Variants of a minibinder against indole-3-glycerol-phosphate synthase

The target is indole-3-glycerol-phosphate synthase from Actinomycetota.

Target sequence: MTGQRRLSQAISEGDGISLIAPAVDANAASAAERGGAEGVVVQANLPGVRDATGLPILWRLDAQPAEALGAGADALLLPAAALEEDAEHVERRWREAHDIGLECVVEVRDADELELALERLDPEIFLLAPEEASDADDPLESVLDLLPDIPAGKLAIADVEVTTPDEIAELERAGVDAVIVASHNLAGLVRAAPPEV

Starting binder sequence: PSREEGRRFLRALLSEAGELSEEAAKELIESTLDAAQEPKSPEEYDRALAELRRRLRAAISDEELFEELAVRLQRIFRLLVYVFRKAQ

Predicted structure:
């Protein structure tokens, strides 16, 4: 009851950067796959999404690993921020996911969370989700600033608002493996992503 | 601020290279920063990065360590190019 490919395979094996689309229902998941996304992300246990797409499904919600896997998730997100509040809980989720073969994506918002995640979990897949404290912040720069501290061989998913092919090209040249993009931007970004510069 | 931050990232990276003298490291750092500040076509960017990788290769004999640091060098270089271009 999983997708055709593991999330790690889907974002690492293609040419260039992979696009991941949020899905709020089964129709959105199906449309994302037809539109060229290589993964979907959901924020709830949504009826019919697993059956609507063969793409890897990332659960960006607090769930038990067995529940996520049983519902057809291919990966579960664990926020590094929770390590400061309840490290035992996060580490238990981590172990449980690995015991049943469910991939984990660890969300980090800044350098301190990245350091903590590496120290406590040593994840293979990161989601880089910098906080935007003001309109003057440059979230693309924030993602680029985190990348030098990620060890080689680990995968990075960017969660920043990008709408243009030039922004995709910046992430691709930096070595980002995937980016979450709004579904309505997907078509324009897919046709432009491989050509760049 | 951005140039000093870039120097910090590059210093941390090169400290892992082991056999690189302090003077050679400083020279490579400043060359990397200067290269990142120059406006570049895509082809010029690729050539600049390739040259920086070649210099890193020459300083590191361990293949596994070189590949690790080369990936991080690419990430640092792209960050610097982005930041310096934005400041212009």
């Amino acid at each position: 009851m999983t997708g055709q490919r593991r999330l790690s395979q889907a974002i690492s094996e293609g040419d260039g950067i992979s696009l991941i689309a949020p899905a709020v229902d089964a129709n959105a998941a199906s449309a994302a796959e037809r539109g060229g996304a290589e993964g979907v992300v959901v924020q709830a246990n949504l009826p019919g999404v697993r059956d609507a797409t063969g793409l890897p499904i990332l659960w960006r919600l607090d769930a038990q690993p067995a529940e996520a896997l049983g519902a057809g998730a291919d990966a579960l997100l664990l926020p590094a921020a929770a390590l400061e509040e309840d490290a035992e809980h996060v580490e238990r989720r981590w172990r449980e996911a690995h015991d049943i073969g469910l991939e984990c994506v660890v969300e980090v918002r800044d350098a301190d969370e990245l350091e903590l995640a590496l120290e406590r979990l040593d994840p293979e897949i990161f989601l880089l989700a910098p906080e935007e404290a003001s309109d003057a912040d440059d979230p693309l720069e924030s993602v680029l600033d985190l990348l030098p501290d990620i060890p080689a061989g680990k995968l990075a998913i960017a969660d920043v608002e990008v709408t243009t092919p030039d922004e995709i090209a910046e992430l691709e040249r930096a070595g980002v493996d995937a980016v979450i993009v709004a579904s309505h931007n997907l078509a324009g970004l897919v046709r432009a992503a491989p050509p760049e510069v | 601020p951005s140039r000093e931050e870039g120097r910090r990232f590059l210093r941390a990276l090169l400290s892992e290279a082991g056999e690189l003298s302090e003077e050679a490291a400083k020279e490579l750092i400043e060359s990397t920063l200067d290269a990142a500040q120059e406006p570049k076509s895509p082809e010029e960017y690729d050539r600049a990065l390739a040259e920086l990788r070649r210099r890193l290769r020459a300083a590191i004999s361990d293949e596994e360590l070189f590949e690790e640091l080369a990936v991080r060098l690419q990430r640092i270089f792209r960050l610097l190019v982005y930041v310096f271009r934005k400041a212009q």

All structures and binding outcomes described here are computed predictions rather than measurements.

The first variant, with the starting design as parent, has tryptophan in place of Arg72, a helix 4 residue that hydrogen-bonds to the backbone of target Pro148. In its presence, predicted binding appears diminished. No reliable pose emerges, but a rigid indole may be unable to reach the backbone as arginine does.

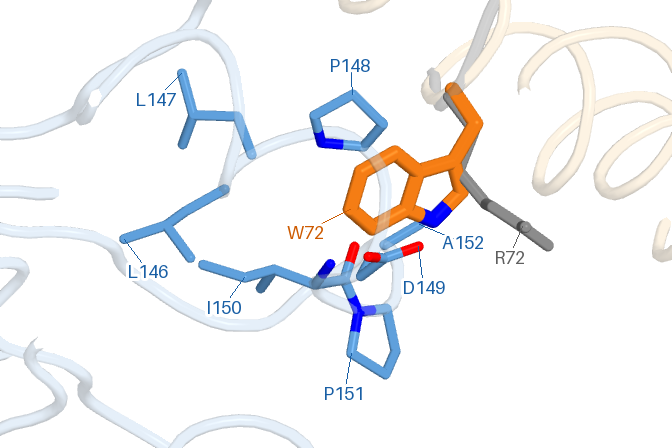
Tryptophan in place of Arg72, overlaid on the parent's pose near target Pro148, with the old side chain gray, the new one orange and target residues blue. Each close-up shows one of several predicted models, with close polar atoms joined by dashes; only those that persist from model to model count as bonds in the text.

The binder is next changed by asparagine in place of Arg75, which lies against target Leu147 and Pro148 and hydrogen-bonds to the Ile150 backbone. What follows for predicted binding is impairment. The new contacts are uncertain, though asparagine is probably too short to span this site.

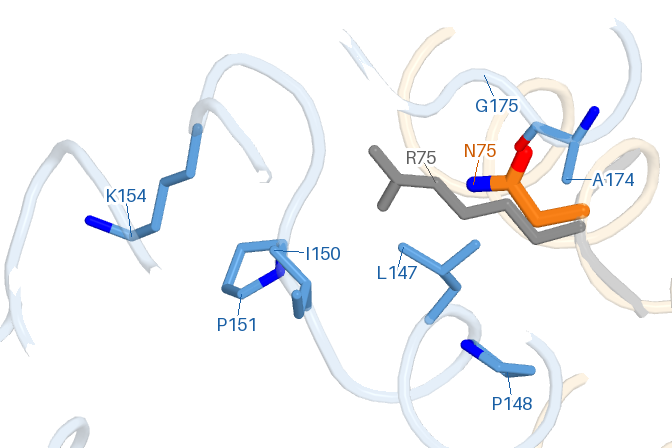
Asparagine in place of Arg75, overlaid on the parent's pose near target Leu147, Pro148 and Ile150.

Lysine in place of Leu79, which rests on target Leu144 and Asp145, is predicted to be detrimental to binding relative to the parent. The complex is not modelled with confidence. Despite the nearby aspartate, leucine's nonpolar shape may matter more here than a complementary charge.

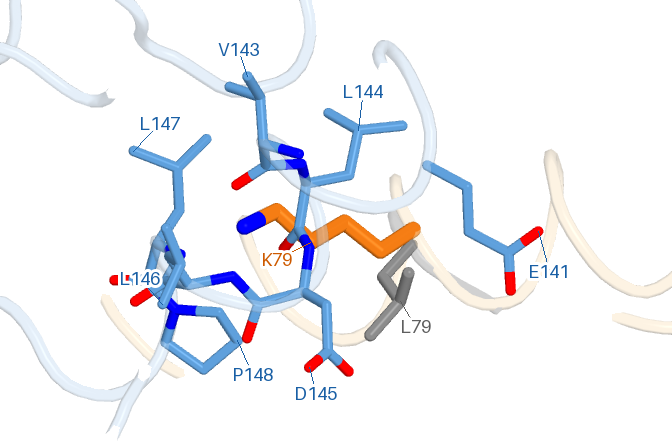
Lysine in place of Leu79, overlaid on the parent's pose near target Leu144 and Asp145.

Binder Lys86 forms salt bridges with target Asp138 and Glu141. With leucine in its place, modelled binding appears diminished. There is no dependable pose to inspect, but an uncharged side chain cannot keep either bridge, which likely accounts for the loss.

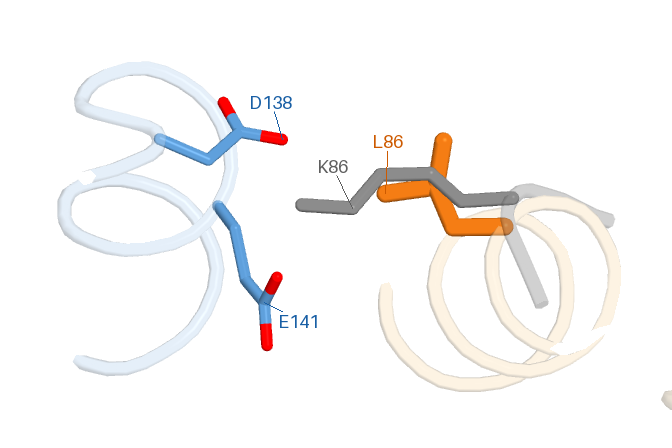
Leucine in place of Lys86, overlaid on the parent's pose near target Asp138 and Glu141.

Another variant has lysine in place of Arg78, which pairs with target Glu170 and lies against Ala174 and the like-charged Arg173. The predicted consequence is impaired binding. Its placement is unresolved, but lysine may retain the repulsion while offering less packing surface.

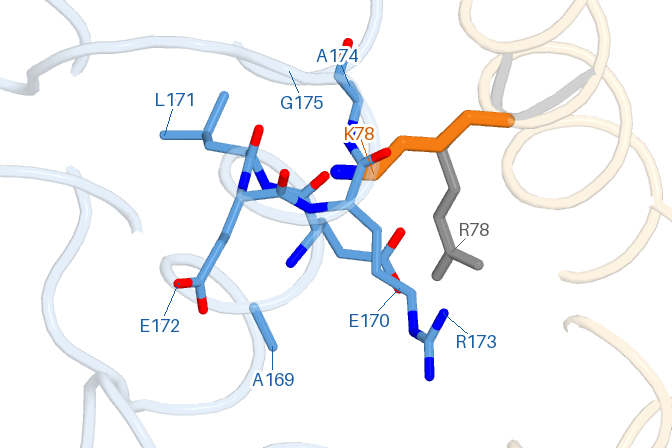
Lysine in place of Arg78, overlaid on the parent's pose near target Glu170, Arg173 and Ala174.

Tyrosine in place of Arg78, at the same site beside target Glu170, Arg173 and Ala174, is predicted to be highly beneficial for binding. Tyr78 packs against all three and target Leu144, and hydrogen-bonds to Glu170. A neutral ring plausibly fills the site without repelling Arg173. Elsewhere, binder Arg75 trades its bond to target Ile150 for one to the Gly175 backbone and a salt bridge with Asp177, while binder Val71 and Tyr82 lose contact with target Ala152 and Glu170, respectively. This variant becomes the parent.

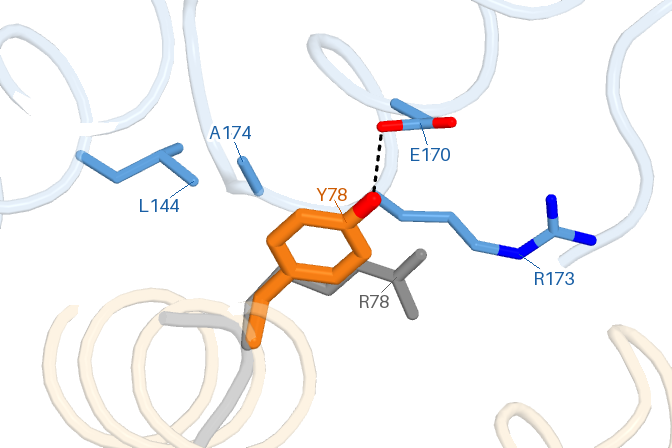
Tyrosine in place of Arg78, with target Leu144, Glu170, Arg173 and Ala174.

Binder Arg75 now engages target Leu147, Gly175 and Asp177. With glutamine in its place, predicted binding appears greatly diminished. Gln75 keeps only the Leu147 contact, and binder Glu5 sits near the like-charged target Asp145. Glutamine presumably lacks the reach and charge needed for arginine's polar contacts.

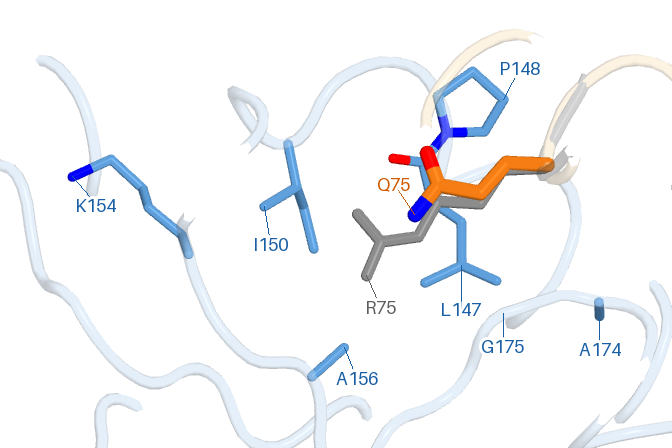
Glutamine in place of Arg75, with target Leu147 and Gly175.

Helix 3 of the binder is changed by asparagine in place of Asp46, a salt-bridge partner of target Arg173. What follows for computed binding is severe impairment. Asn46 makes no persistent contact, and binder Arg75 loses its bond to target Gly175. Because aspartate and asparagine are similar in size, the charge seems to be what counts.

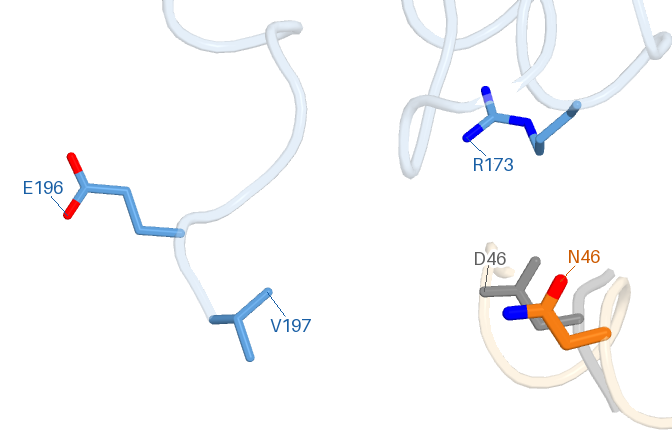
Asparagine in place of Asp46, with target Arg173, Glu196 and Val197.

Arginine in place of Pro42, which only grazes target Arg173 and Glu196, is expected to be strongly detrimental to binding. No trustworthy pose results, and proline's marginal contacts do not explain so large a loss. Repulsion from Arg173 or a disturbance of binder helix 3 is possible.

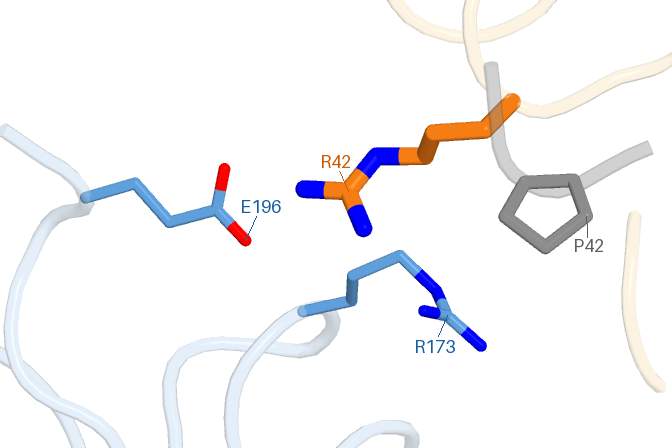
Arginine in place of Pro42, with target Arg173 and Glu196.

With valine in place of Leu79, the residue covering target Leu144 and Asp145, modelled binding appears sharply diminished. The binding geometry is uncertain, but valine is shorter and less suited to a helix. Together with the lysine variant, this suggests that both reach and nonpolar character matter.

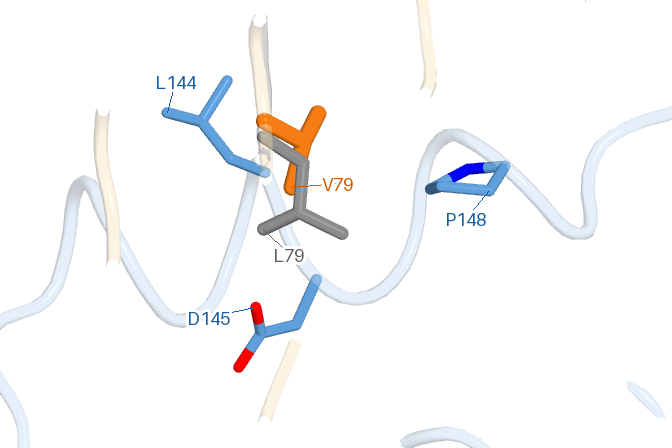
Valine in place of Leu79, with target Leu144, Asp145 and Pro148.

The next mutation puts isoleucine in place of Val83, which sits against target Glu141. The predicted result is impaired binding. Ile83 only brushes Glu141, while binder Pro42 gains contact with target Arg173. The larger side chain may fit less comfortably in this parent.

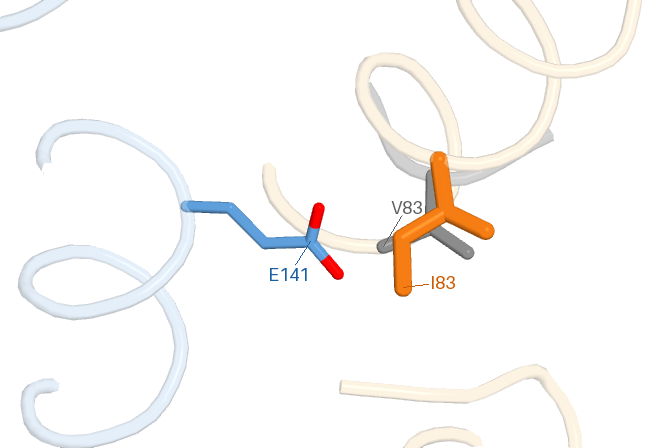
Isoleucine in place of Val83, with target Glu141.

Arginine in place of Phe9, a helix 1 residue resting on target Pro148, is predicted to be strongly beneficial for binding. Arg9 forms salt bridges with target Asp145 and Asp149 and hydrogen-bonds to the Asp145 backbone, so it probably complements an acidic patch that phenylalanine cannot. Binder Glu68 and Val71 engage target Ala152, and binder Arg75 bonds to the backbone of target Leu147 instead of Gly175. Binder Tyr45 and Gln74 lose their contacts with target Arg173. The mutation is carried forward alongside Tyr78.

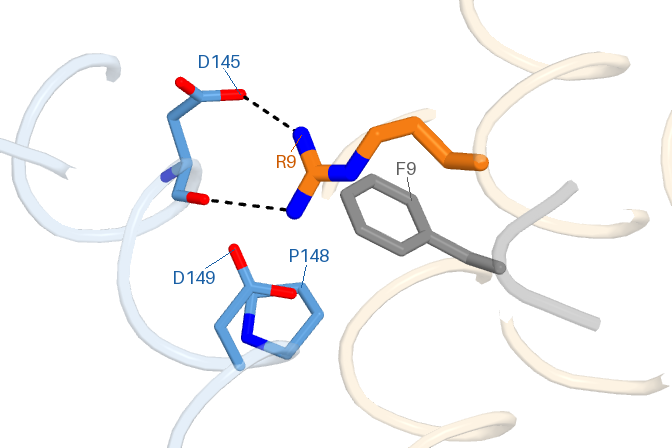
Arginine in place of Phe9, with target Asp145, Pro148 and Asp149.

In this parent, Arg75 bonds to the backbones of target Leu147 and Ile150 and lies along Leu147 and Pro148. With glutamine in its place, predicted binding appears diminished. Gln75 preserves the packing but neither hydrogen bond, and binder Tyr45 returns to target Arg173. Packing alone seems insufficient at position 75.

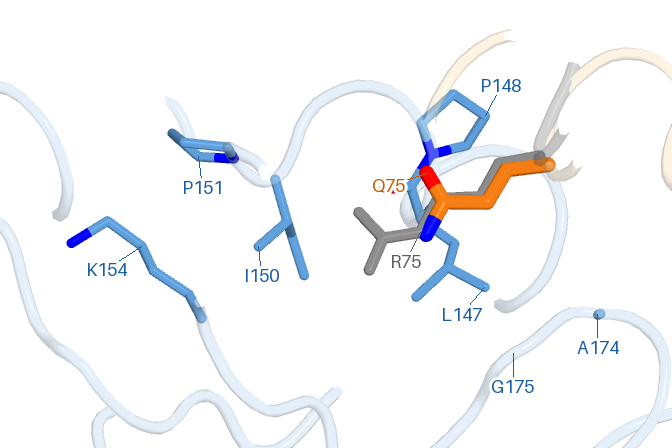
Glutamine in place of Arg75, with target Leu147, Pro148 and Ile150.

The binder is changed by histidine in place of Arg85, which forms a salt bridge with target Glu170. What follows for modelled binding is impairment. His85 has no stable partner, probably because it is shorter and mostly uncharged. Added packing of binder Tyr45 on target Arg173 and binder Lys86 on target Asp138 does not compensate.

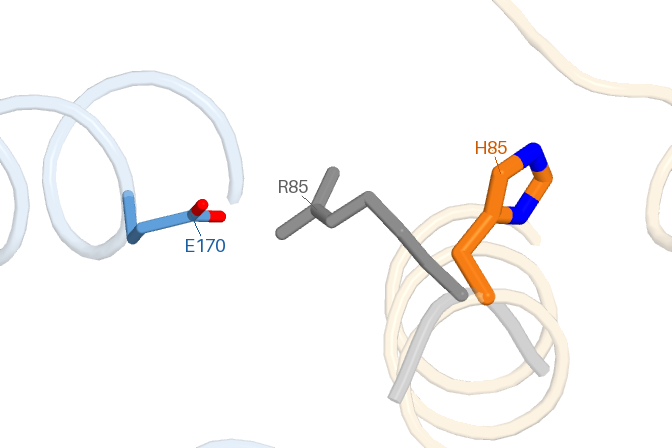
Histidine in place of Arg85, with target Glu170.

Isoleucine in place of Val83, which still touches target Glu141, is predicted to be about neutral for binding relative to the Arg9-containing parent. Here Ile83 maintains the contact, and binder Tyr45 again meets target Arg173. Tolerance of the extra methyl group may depend on whether the packing against Glu141 survives. The parent keeps valine.

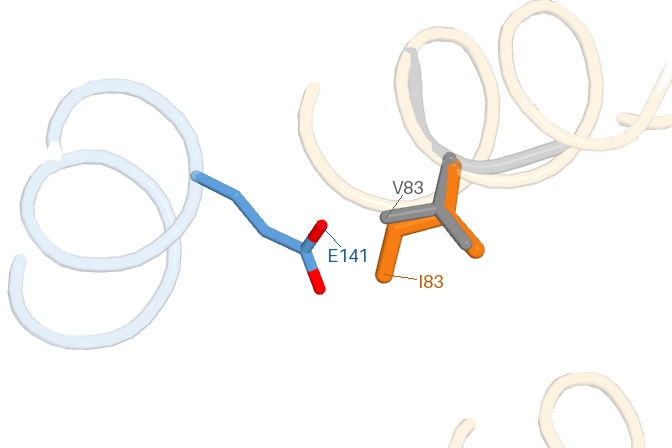
Isoleucine in place of Val83, beside target Glu141.

With leucine in place of Arg75, the partner of target Leu147, Pro148 and Ile150, computed binding appears greatly diminished. The binder cannot be placed reliably. Leucine's side chain donates no hydrogen bonds, which again suggests that this site needs polar contacts.

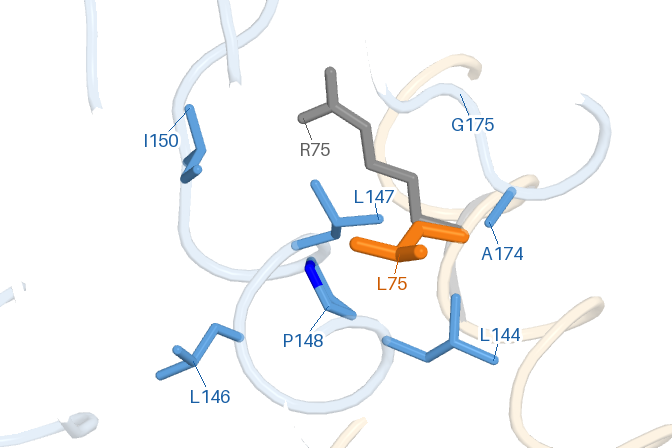
Leucine in place of Arg75, overlaid on the parent's pose near target Leu147, Pro148 and Ile150.

The binder is changed by glutamate in place of Tyr45, a helix 3 residue that in this parent only skims target Val197. What follows for predicted binding is enhancement. Glu45 forms a salt bridge with target Arg173, and binder Gln74 regains its bond to that residue's backbone. These gains apparently outweigh the loss of binder Tyr78's packing on target Leu144 and its hydrogen bond to Glu170. The mutation is retained.

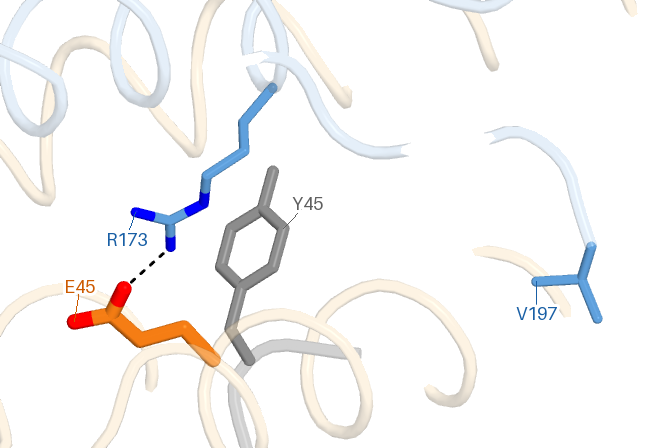
Glutamate in place of Tyr45, with target Arg173 and Val197.

The best design combines Arg9, Glu45 and Tyr78. Its interface is modelled with confidence, and its predicted binding is far better than that of the starting design.

Final binder sequence: PSREEGRRRLRALLSEAGELSEEAAKELIESTLDAAQEPKSPEEEDRALAELRRRLRAAISDEELFEELAVRLQRIFYLLVYVFRKAQ

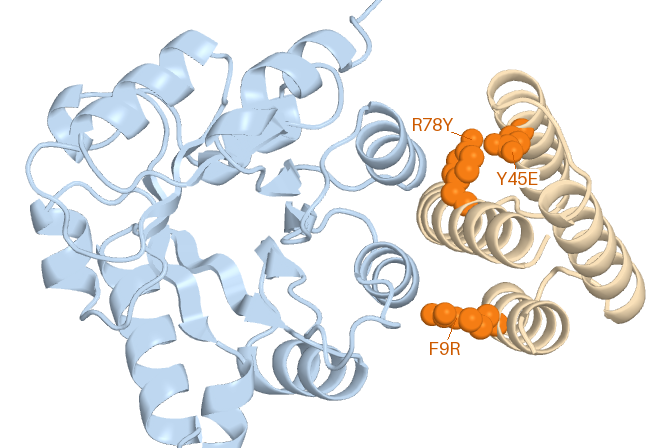
The whole final complex, with the target pale blue, the binder pale orange, and binder Arg9, Glu45 and Tyr78 as orange spheres.

The predictions favor an interface carried by binder helix 4. At its center are a long hydrogen-bond donor, Arg75, for the target backbone at Leu147 and Ile150, a neutral aromatic, Tyr78, against target Arg173 and Ala174, and a nonpolar Leu79 over target Leu144. Binder Arg72 adds a backbone bond at target Pro148. Binder Tyr82 also makes broad contact, although no variant tests it. Around this center, complementary charges are favored: binder Arg9 for target Asp145 and Asp149, binder Arg85 for target Glu170, binder Lys86 for target Asp138 and Glu141, and binder Glu45 and Asp46 for target Arg173.

The predictions disfavor shorter, uncharged side chains at binder position 75, tryptophan at 72, lysine or valine at 79, and loss of charge at 46, 85 or 86. They also argue against positive residues at 42 and 78, both near target Arg173, and show no benefit from enlarging Val83 to isoleucine.